# Mutating a minibinder against a DUF2299 domain-containing protein

The target was a DUF2299 domain-containing protein from Pyrodictiaceae.

Target sequence: MSEKGKTWIKELRKVLDELGVSYEAEENIRVHVGEVVVQIGEFEEGEKGYYVTTSINLPSSDSTLQEFDYYMNSFKTALKLILGLTGELKYELDTSLPDYPVLHVTRKFDDAGKLIENLKNVLKKLVEEGLVRASEGSVVEG

Starting binder: MSLEALLEAALEGGGVEPFYQLNPDEDITLSEVAIYLAEGVMKLIQKSDDVDYDELEKDLDAIFDAVIRYFQR

In silico complex, binder last:
């Protein structure tokens, strides 16, 4: 089942629209914060709750210093999001592909309203810093 | 001192002083540094309920600079 039709998803989309944040809505909601991918959704059957998963690419095994600097600055951006959220934190560091190391950080929430309020506050700060992709046709007055 | 121990010490408020004394195994890569640093930061956040981003950022910037200087040598 797509999460697009659920009431809490409609509320999340309204918040993203109000913030002027661009997002993609398929199986879950996806927001891009620079090179960082943020996925928001509800766990499937057998697990209750809601998630915000932040995915960060790390330097590959043959990275240059310039690439290291680039990816680690993206990591700092992701930390603004991660530290701004209060849900239970779990992470997975996937180094099985040395050319594509990835960190996945999941915040779990029991309450969609809490997730939305928390994410709204974090994204508002990131929008003010120019780190979040603006939605088409949305204008935020400075 | 292992790279993991160095990074942990720096993240727990040590600043960059440990990096000034680093004479590591020269086969360590920037990817390994990033992986250890990322995991160290996650463990710090899991251990502590109120990690302040601004303080963490200062420590990370100092660590990034030390890593870059080490690999430029």
């Amino acid at each position: 089942m797509s999460e697009k039709g659920k009431t809490w998803i409609k509320e999340l989309r309204k918040v993203l629209d109000e913030l002027g944040v661009s997002y993609e809505a398929e199986e879950n909601i996806r927001v891009h914060v620079g090179e960082v991918v943020v996925q928001i959704g509800e766990f499937e059957e057998g697990e209750k709750g809601y998630y915000v998963t932040t995915s960060i690419n790390l330097p590959s095994s043959d990275s240059t210093l310039q690439e290291f600097d680039y990816y680690m600055n993206s990591f700092k951006t992701a930390l603004k999001l991660i530290l701004g959220l209060t849900g239970e934190l779990k992470y997975e560091l996937d180094t099985s592909l040395p050319d594509y190391p990835v960190l996945h950080v999941t915040r779990k929430f029991d309450d969609a309203g809490k997730l939305i309020e928390n994410l709204k506050n974090v994204l508002k700060k990131l929008v003010e810093e120019g780190l979040v992709r603006a939605s088409e046709g949305s204008v935020v007055e400075g | 001192m292992s790279l993991e121990a160095l990074l942990e010490a720096a993240l727990e408020g040590g600043g960059v002083e440990p990096f000034y004394q680093l004479n590591p195994d020269e086969d360590i890569t920037l990817s390994e540094v990033a992986i250890y640093l990322a995991e160290g930061v996650m463990k710090l956040i899991q251990k502590s309920d109120d990690v302040d981003y601004d303080e963490l950022e200062k420590d990370l910037d100092a660590i990034f600079d030390a890593v870059i200087r080490y690999f430029q040598r």

All structures and effects described here were computed, not measured in experiments.

## Round 1: V33Y/V41W

In the starting binder, the first template, two valines in helix 3 met the target: V33 lay against its F68, and V41 against its F75 and L79. The V33Y/V41W variant was predicted to bind far more weakly and was discarded. Y33 found no stable partner, and W41 kept only target F75. One or both rings were probably too bulky for sites that suited valine.

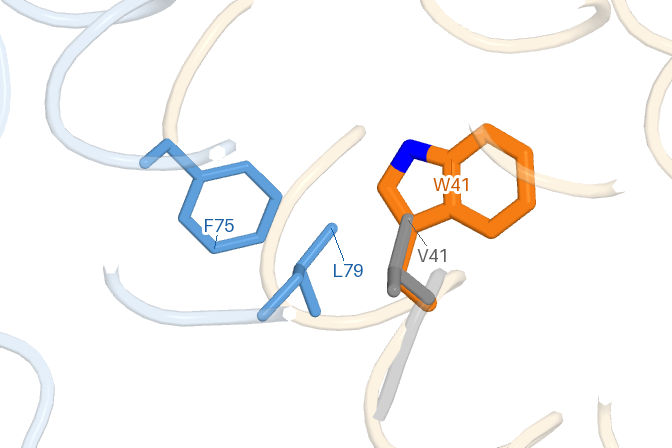
V41W beside target F75 and L79, with the old side chain gray, the new one orange and target residues blue. Only one of the repeated predictions is pictured each time, with dashes for its possible hydrogen bonds; a bond that most other predictions lack is treated as absent in the text.

## Round 2: K43R

Binder K43, in helix 3, only grazed target Y91. K43R left predicted binding essentially unchanged and was not adopted. Arginine was equally peripheral and kept the same charge, which likely explained the indifference.

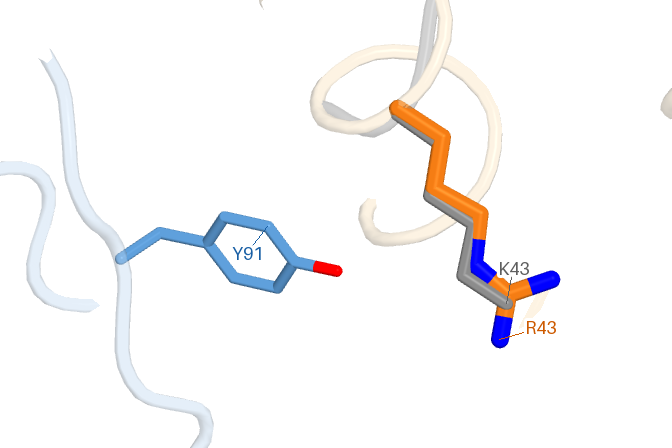
K43R near target Y91.

## Round 3: I45L/F71Y

Binder I45 in helix 3 touched target L83, while binder F71 in helix 4 touched target L65. With I45L/F71Y, modelled affinity was about the same, so the template stood. Both conservative replacements kept their partners, and L45 also reached target L89, though binder Q72 lost target L65.

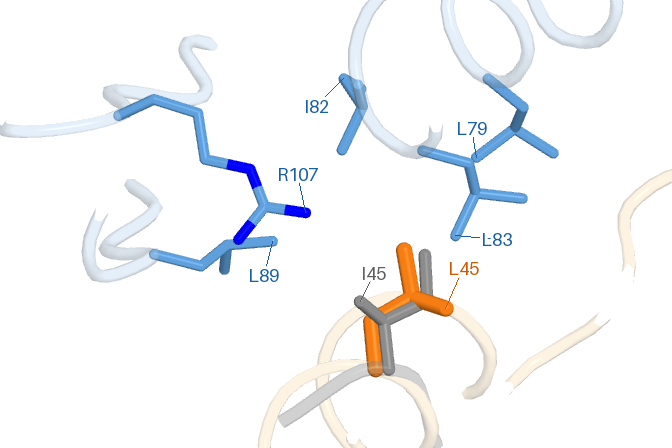
I45L among target L79, I82, L83 and L89.

## Round 4: T29L/Y53E

The binder's loop residue T29 brushed target S61, and Y53 in helix 4 covered target L79, K80 and L83. T29L/Y53E made no appreciable difference to predicted binding and was set aside. L29 had no steady contact. E53 gave up target L79 but formed salt bridges with target K80 and K125, perhaps offsetting the lost packing and two hydrogen bonds lost elsewhere.

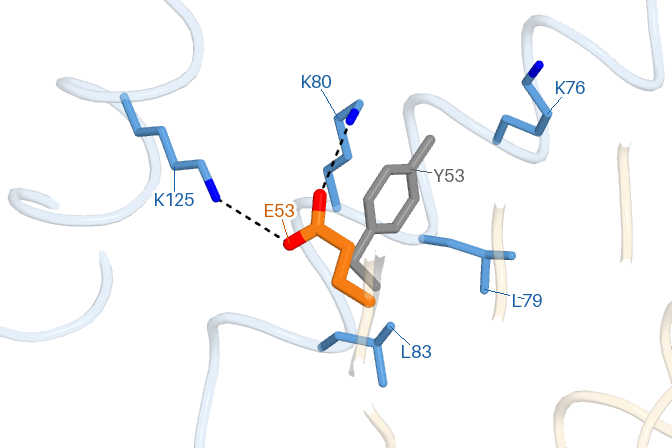
Y53E with target L79, K80, L83 and K125.

## Round 5: V51R/L60Q

Binder V51, in a loop, rested on target L83, and L60 in helix 4 lightly touched target K76 and L79. V51R/L60Q was predicted to bind much more weakly and was dropped. The variant could not be placed reliably on the target, so contacts offered no explanation. Replacing two hydrophobic side chains with polar ones may have disturbed the interface or the binder's own packing.

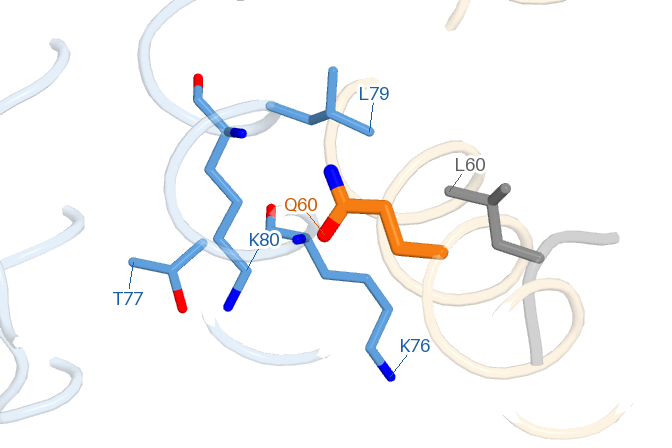
L60Q, overlaid on the template's pose, near target K76, L79 and K80.

## Round 6: A38S/K43R

Binder A38, in helix 3, sat against target L58 and F75, while K43 lay at the fringe of target Y91. A38S/K43R was predicted to bind more tightly and became the template. S38 hydrogen-bonded to target Y71, as did the backbone of binder A34, while R43 stayed peripheral. Since K43R alone had been neutral, serine was the likely cause: its small hydroxyl-bearing side chain could pair with the tyrosine without crowding it.

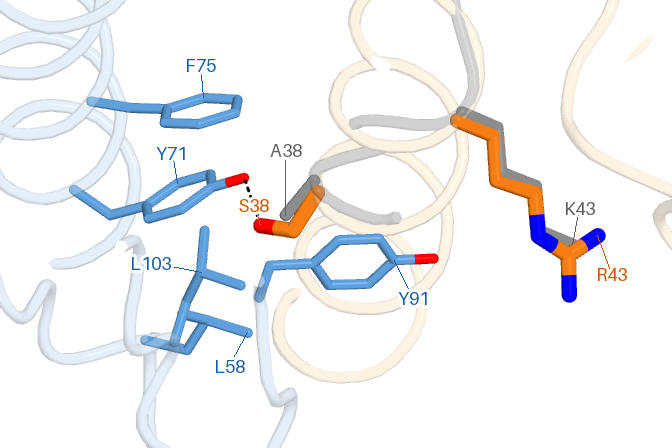
A38S/K43R with target L58, Y71, F75 and Y91.

## Round 7: L60E/I68A

In helix 4 of the new template, L60 contacted target M72 and K76, and I68 contacted target L65. Predicted binding was weaker for L60E/I68A, which was rejected. E60 kept both partners and added target F75, but A68 scarcely reached target L65. A charge beside nonpolar groups, the loss of isoleucine's packing, or both could have been responsible.

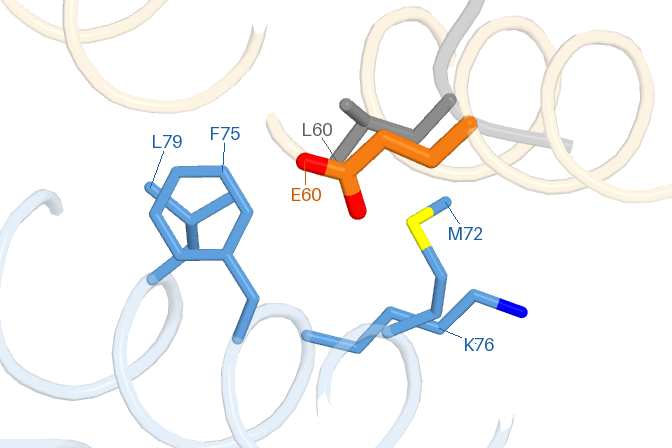
L60E beside target M72, F75 and K76.

## Round 8: Y53I/Q72L

Binder Y53 now spanned target K76, L79, K80 and L83, and Q72 in helix 4 touched target L65. Y53I/Q72L was expected to bind about as well as the template, which was retained. I53 held all but target K76, and L72 kept target L65. Aliphatic side chains apparently sufficed for this packing.

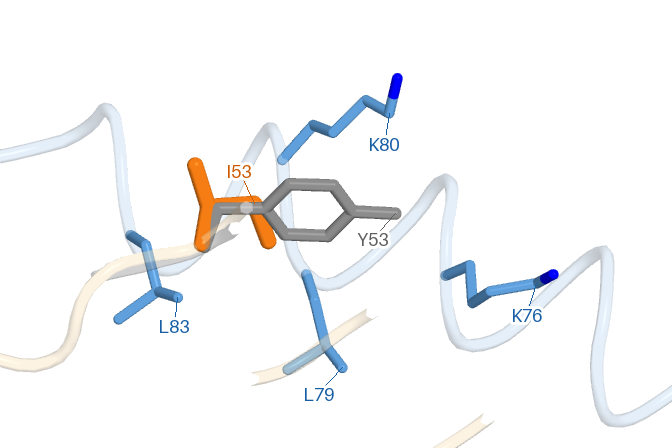
Y53I with target K76, L79, K80 and L83.

## Round 9: E39L

Binder E39, in helix 3, lay against target Y91 and hydrogen-bonded to it. The E39L variant was predicted to bind more tightly and was carried forward. Leucine kept the packing, while binder Q46 took over hydrogen bonding to target Y91 and binder S38 gained contact with target F75. The aromatic ring probably suited a nonpolar neighbor better than a carboxylate, which is costly to strip of water.

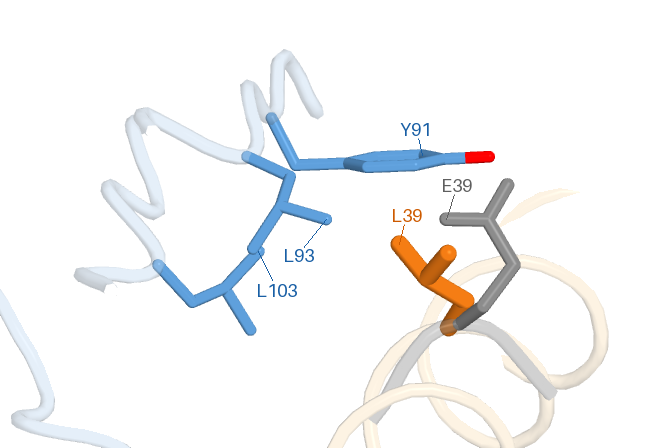
E39L beside target Y91, L93 and L103.

## Round 10: A9Q/F64R

Binder A9, in helix 1, had no lasting target contact, whereas F64 in helix 4 lay across target F68, D69 and M72. Modelled binding held level with A9Q/F64R, and neither mutation was kept. Q9 also lacked a partner. R64 exchanged the ring's packing for a salt bridge to target D69, seemingly an even trade.

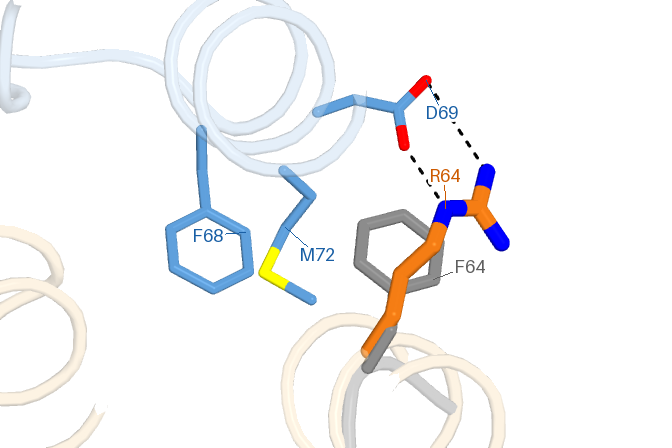
F64R with target F68, D69 and M72.

## Round 11: T29V/F64Y

Binder T29 skimmed target S61, and F64 covered target F68, D69 and M72. T29V/F64Y produced no clear change in predicted affinity, leaving the template in place. V29 remained marginal, while Y64 preserved the packing and hydrogen-bonded to target D69. Any benefit may have been cancelled elsewhere, as binder S31 lost its hydrogen bond to the backbone of target P59.

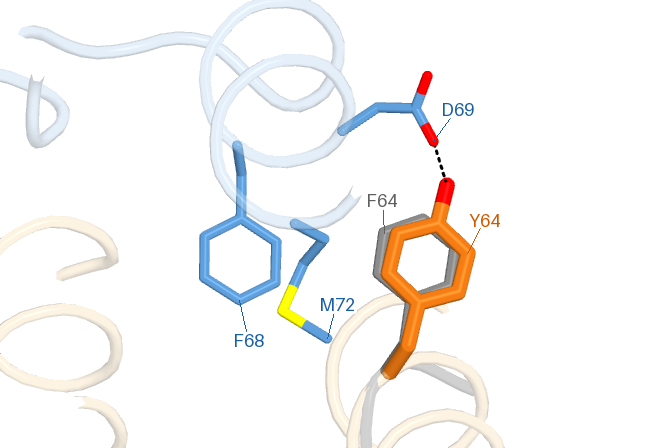
F64Y against target F68, D69 and M72.

## Round 12: Y53F/F64R

Binder Y53 lay along target K76, L79, K80 and L83, and F64 along target F68, D69 and M72. Y53F/F64R was predicted to bind more weakly and was not kept. F53 lost target K76, while R64 formed a salt bridge to target D69 and retained M72 but not F68. Similar losses had been tolerated in rounds 8 and 10, so the contacts did not readily explain the decline.

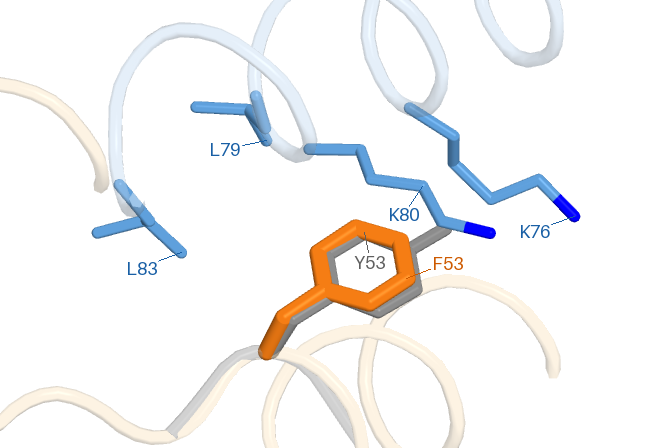
Y53F near target K76, L79, K80 and L83.

## Round 13: T29I/L39M

Binder T29 was at the edge of target S61, and L39 rested on target Y91. Weaker binding was predicted for T29I/L39M, so the template remained. I29 made no steady contact, and M39 still met target Y91. Binder S31 lost its hydrogen bond, but that had also happened in the neutral T29L and T29V variants. Methionine's greater flexibility may have mattered, though the two mutations were not separated.

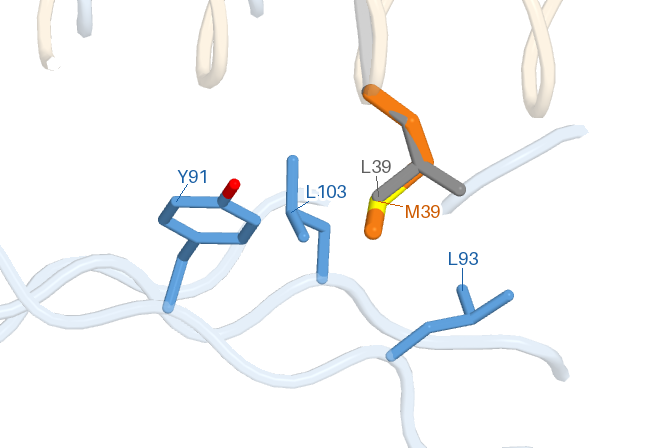
L39M beside target Y91, L93 and L103.

## Round 14: S38D

Binder S38 hydrogen-bonded to target Y71 and touched target F75. S38D was predicted to bind far more weakly and was discarded. Aspartate kept both interactions and added packing against target Y71 and L103, but the hydrogen bonds from binder A34 and Q46 disappeared. Burying a charge among aromatic and aliphatic groups probably cost more than the extra contact returned.

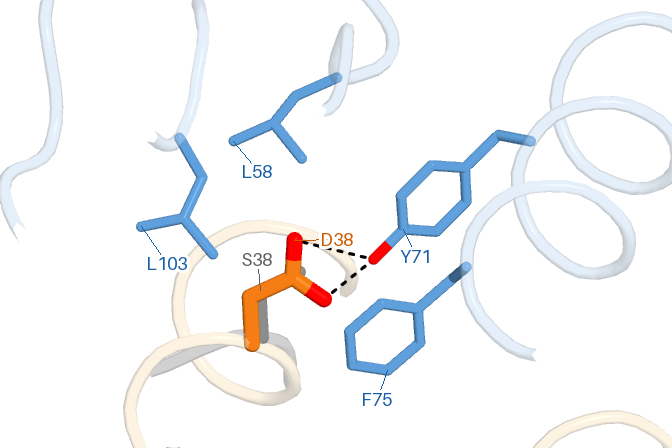
S38D among target L58, Y71, F75 and L103.

## Round 15: F64R

Binder F64, lying on target F68, D69 and M72, was now mutated alone to arginine. Predicted affinity stayed about the same, and the template kept phenylalanine. R64 paired with target D69 and touched target M72, apparently compensating for the missing ring. This suggested that the decline in round 12 came from Y53F or from the combination.

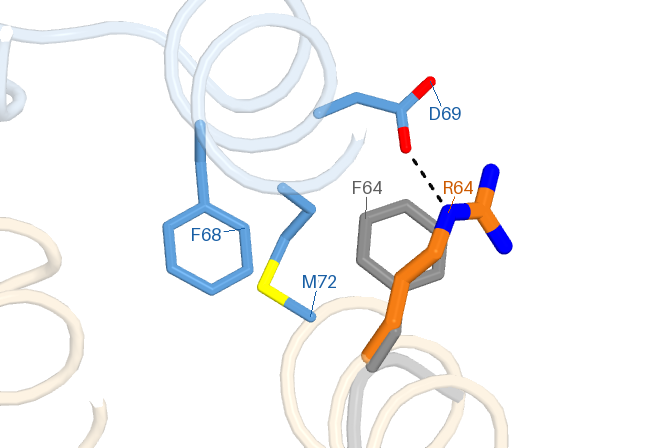
The single mutation F64R near target F68, D69 and M72.

## Round 16: A34H

Binder A34, in helix 3, nestled against target P59 and Y71, its backbone hydrogen-bonded to the latter. A34H was predicted to bind more weakly and was rejected. Histidine additionally reached target L58, F68 and F75, yet the hydrogen bonds to target Y71 and Y91 were lost. The larger ring likely displaced a close-fitting helix.

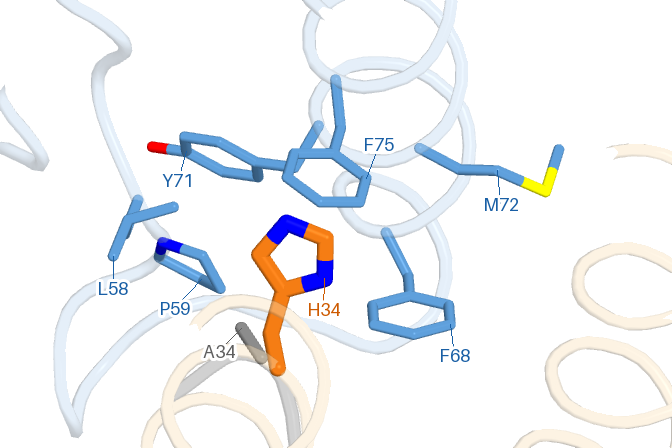
A34H with target L58, P59, F68, Y71 and F75.

## The final design: A38S/E39L/K43R

The best design was the round 9 template. It had a confidently modelled interface and was predicted to bind far more tightly than the starting binder.

Final binder: MSLEALLEAALEGGGVEPFYQLNPDEDITLSEVAIYLSLGVMRLIQKSDDVDYDELEKDLDAIFDAVIRYFQR

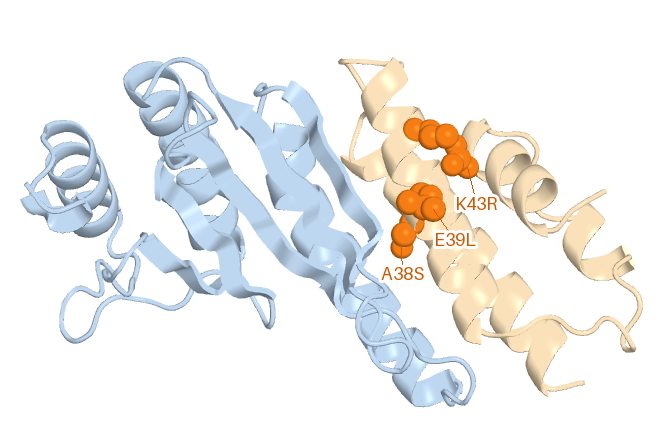
The whole final complex, with the target pale blue, the binder pale orange and side chains differing from the start shown as orange spheres.

## What the target wants from a binder

The predictions favored a largely hydrophobic face with a few well-placed, neutral hydrogen bonds. Binder helix 3 carried much of it: L30 and V33 on target F68, V41 and M42 on target F75, and I45 on target L83 and L89. The preferred choices were a small alanine at binder position 34 and serine at 38, both engaging target Y71, and leucine at 39, meeting target Y91 alongside binder Q46.

In binder helix 4, Y53 covered the patch around target L79, D61 paired with target K76, and I68 and F71 lay on target L65. Binder position 64 accepted phenylalanine, tyrosine or arginine, and position 43 either lysine or arginine.

The predictions argued against a negative charge at binder position 38 and a bulky ring at 34. Less certainly, because the mutations came in pairs, they disfavored large aromatics at binder positions 33 and 41, and giving up the hydrophobic side chains at 51, 60 and 68.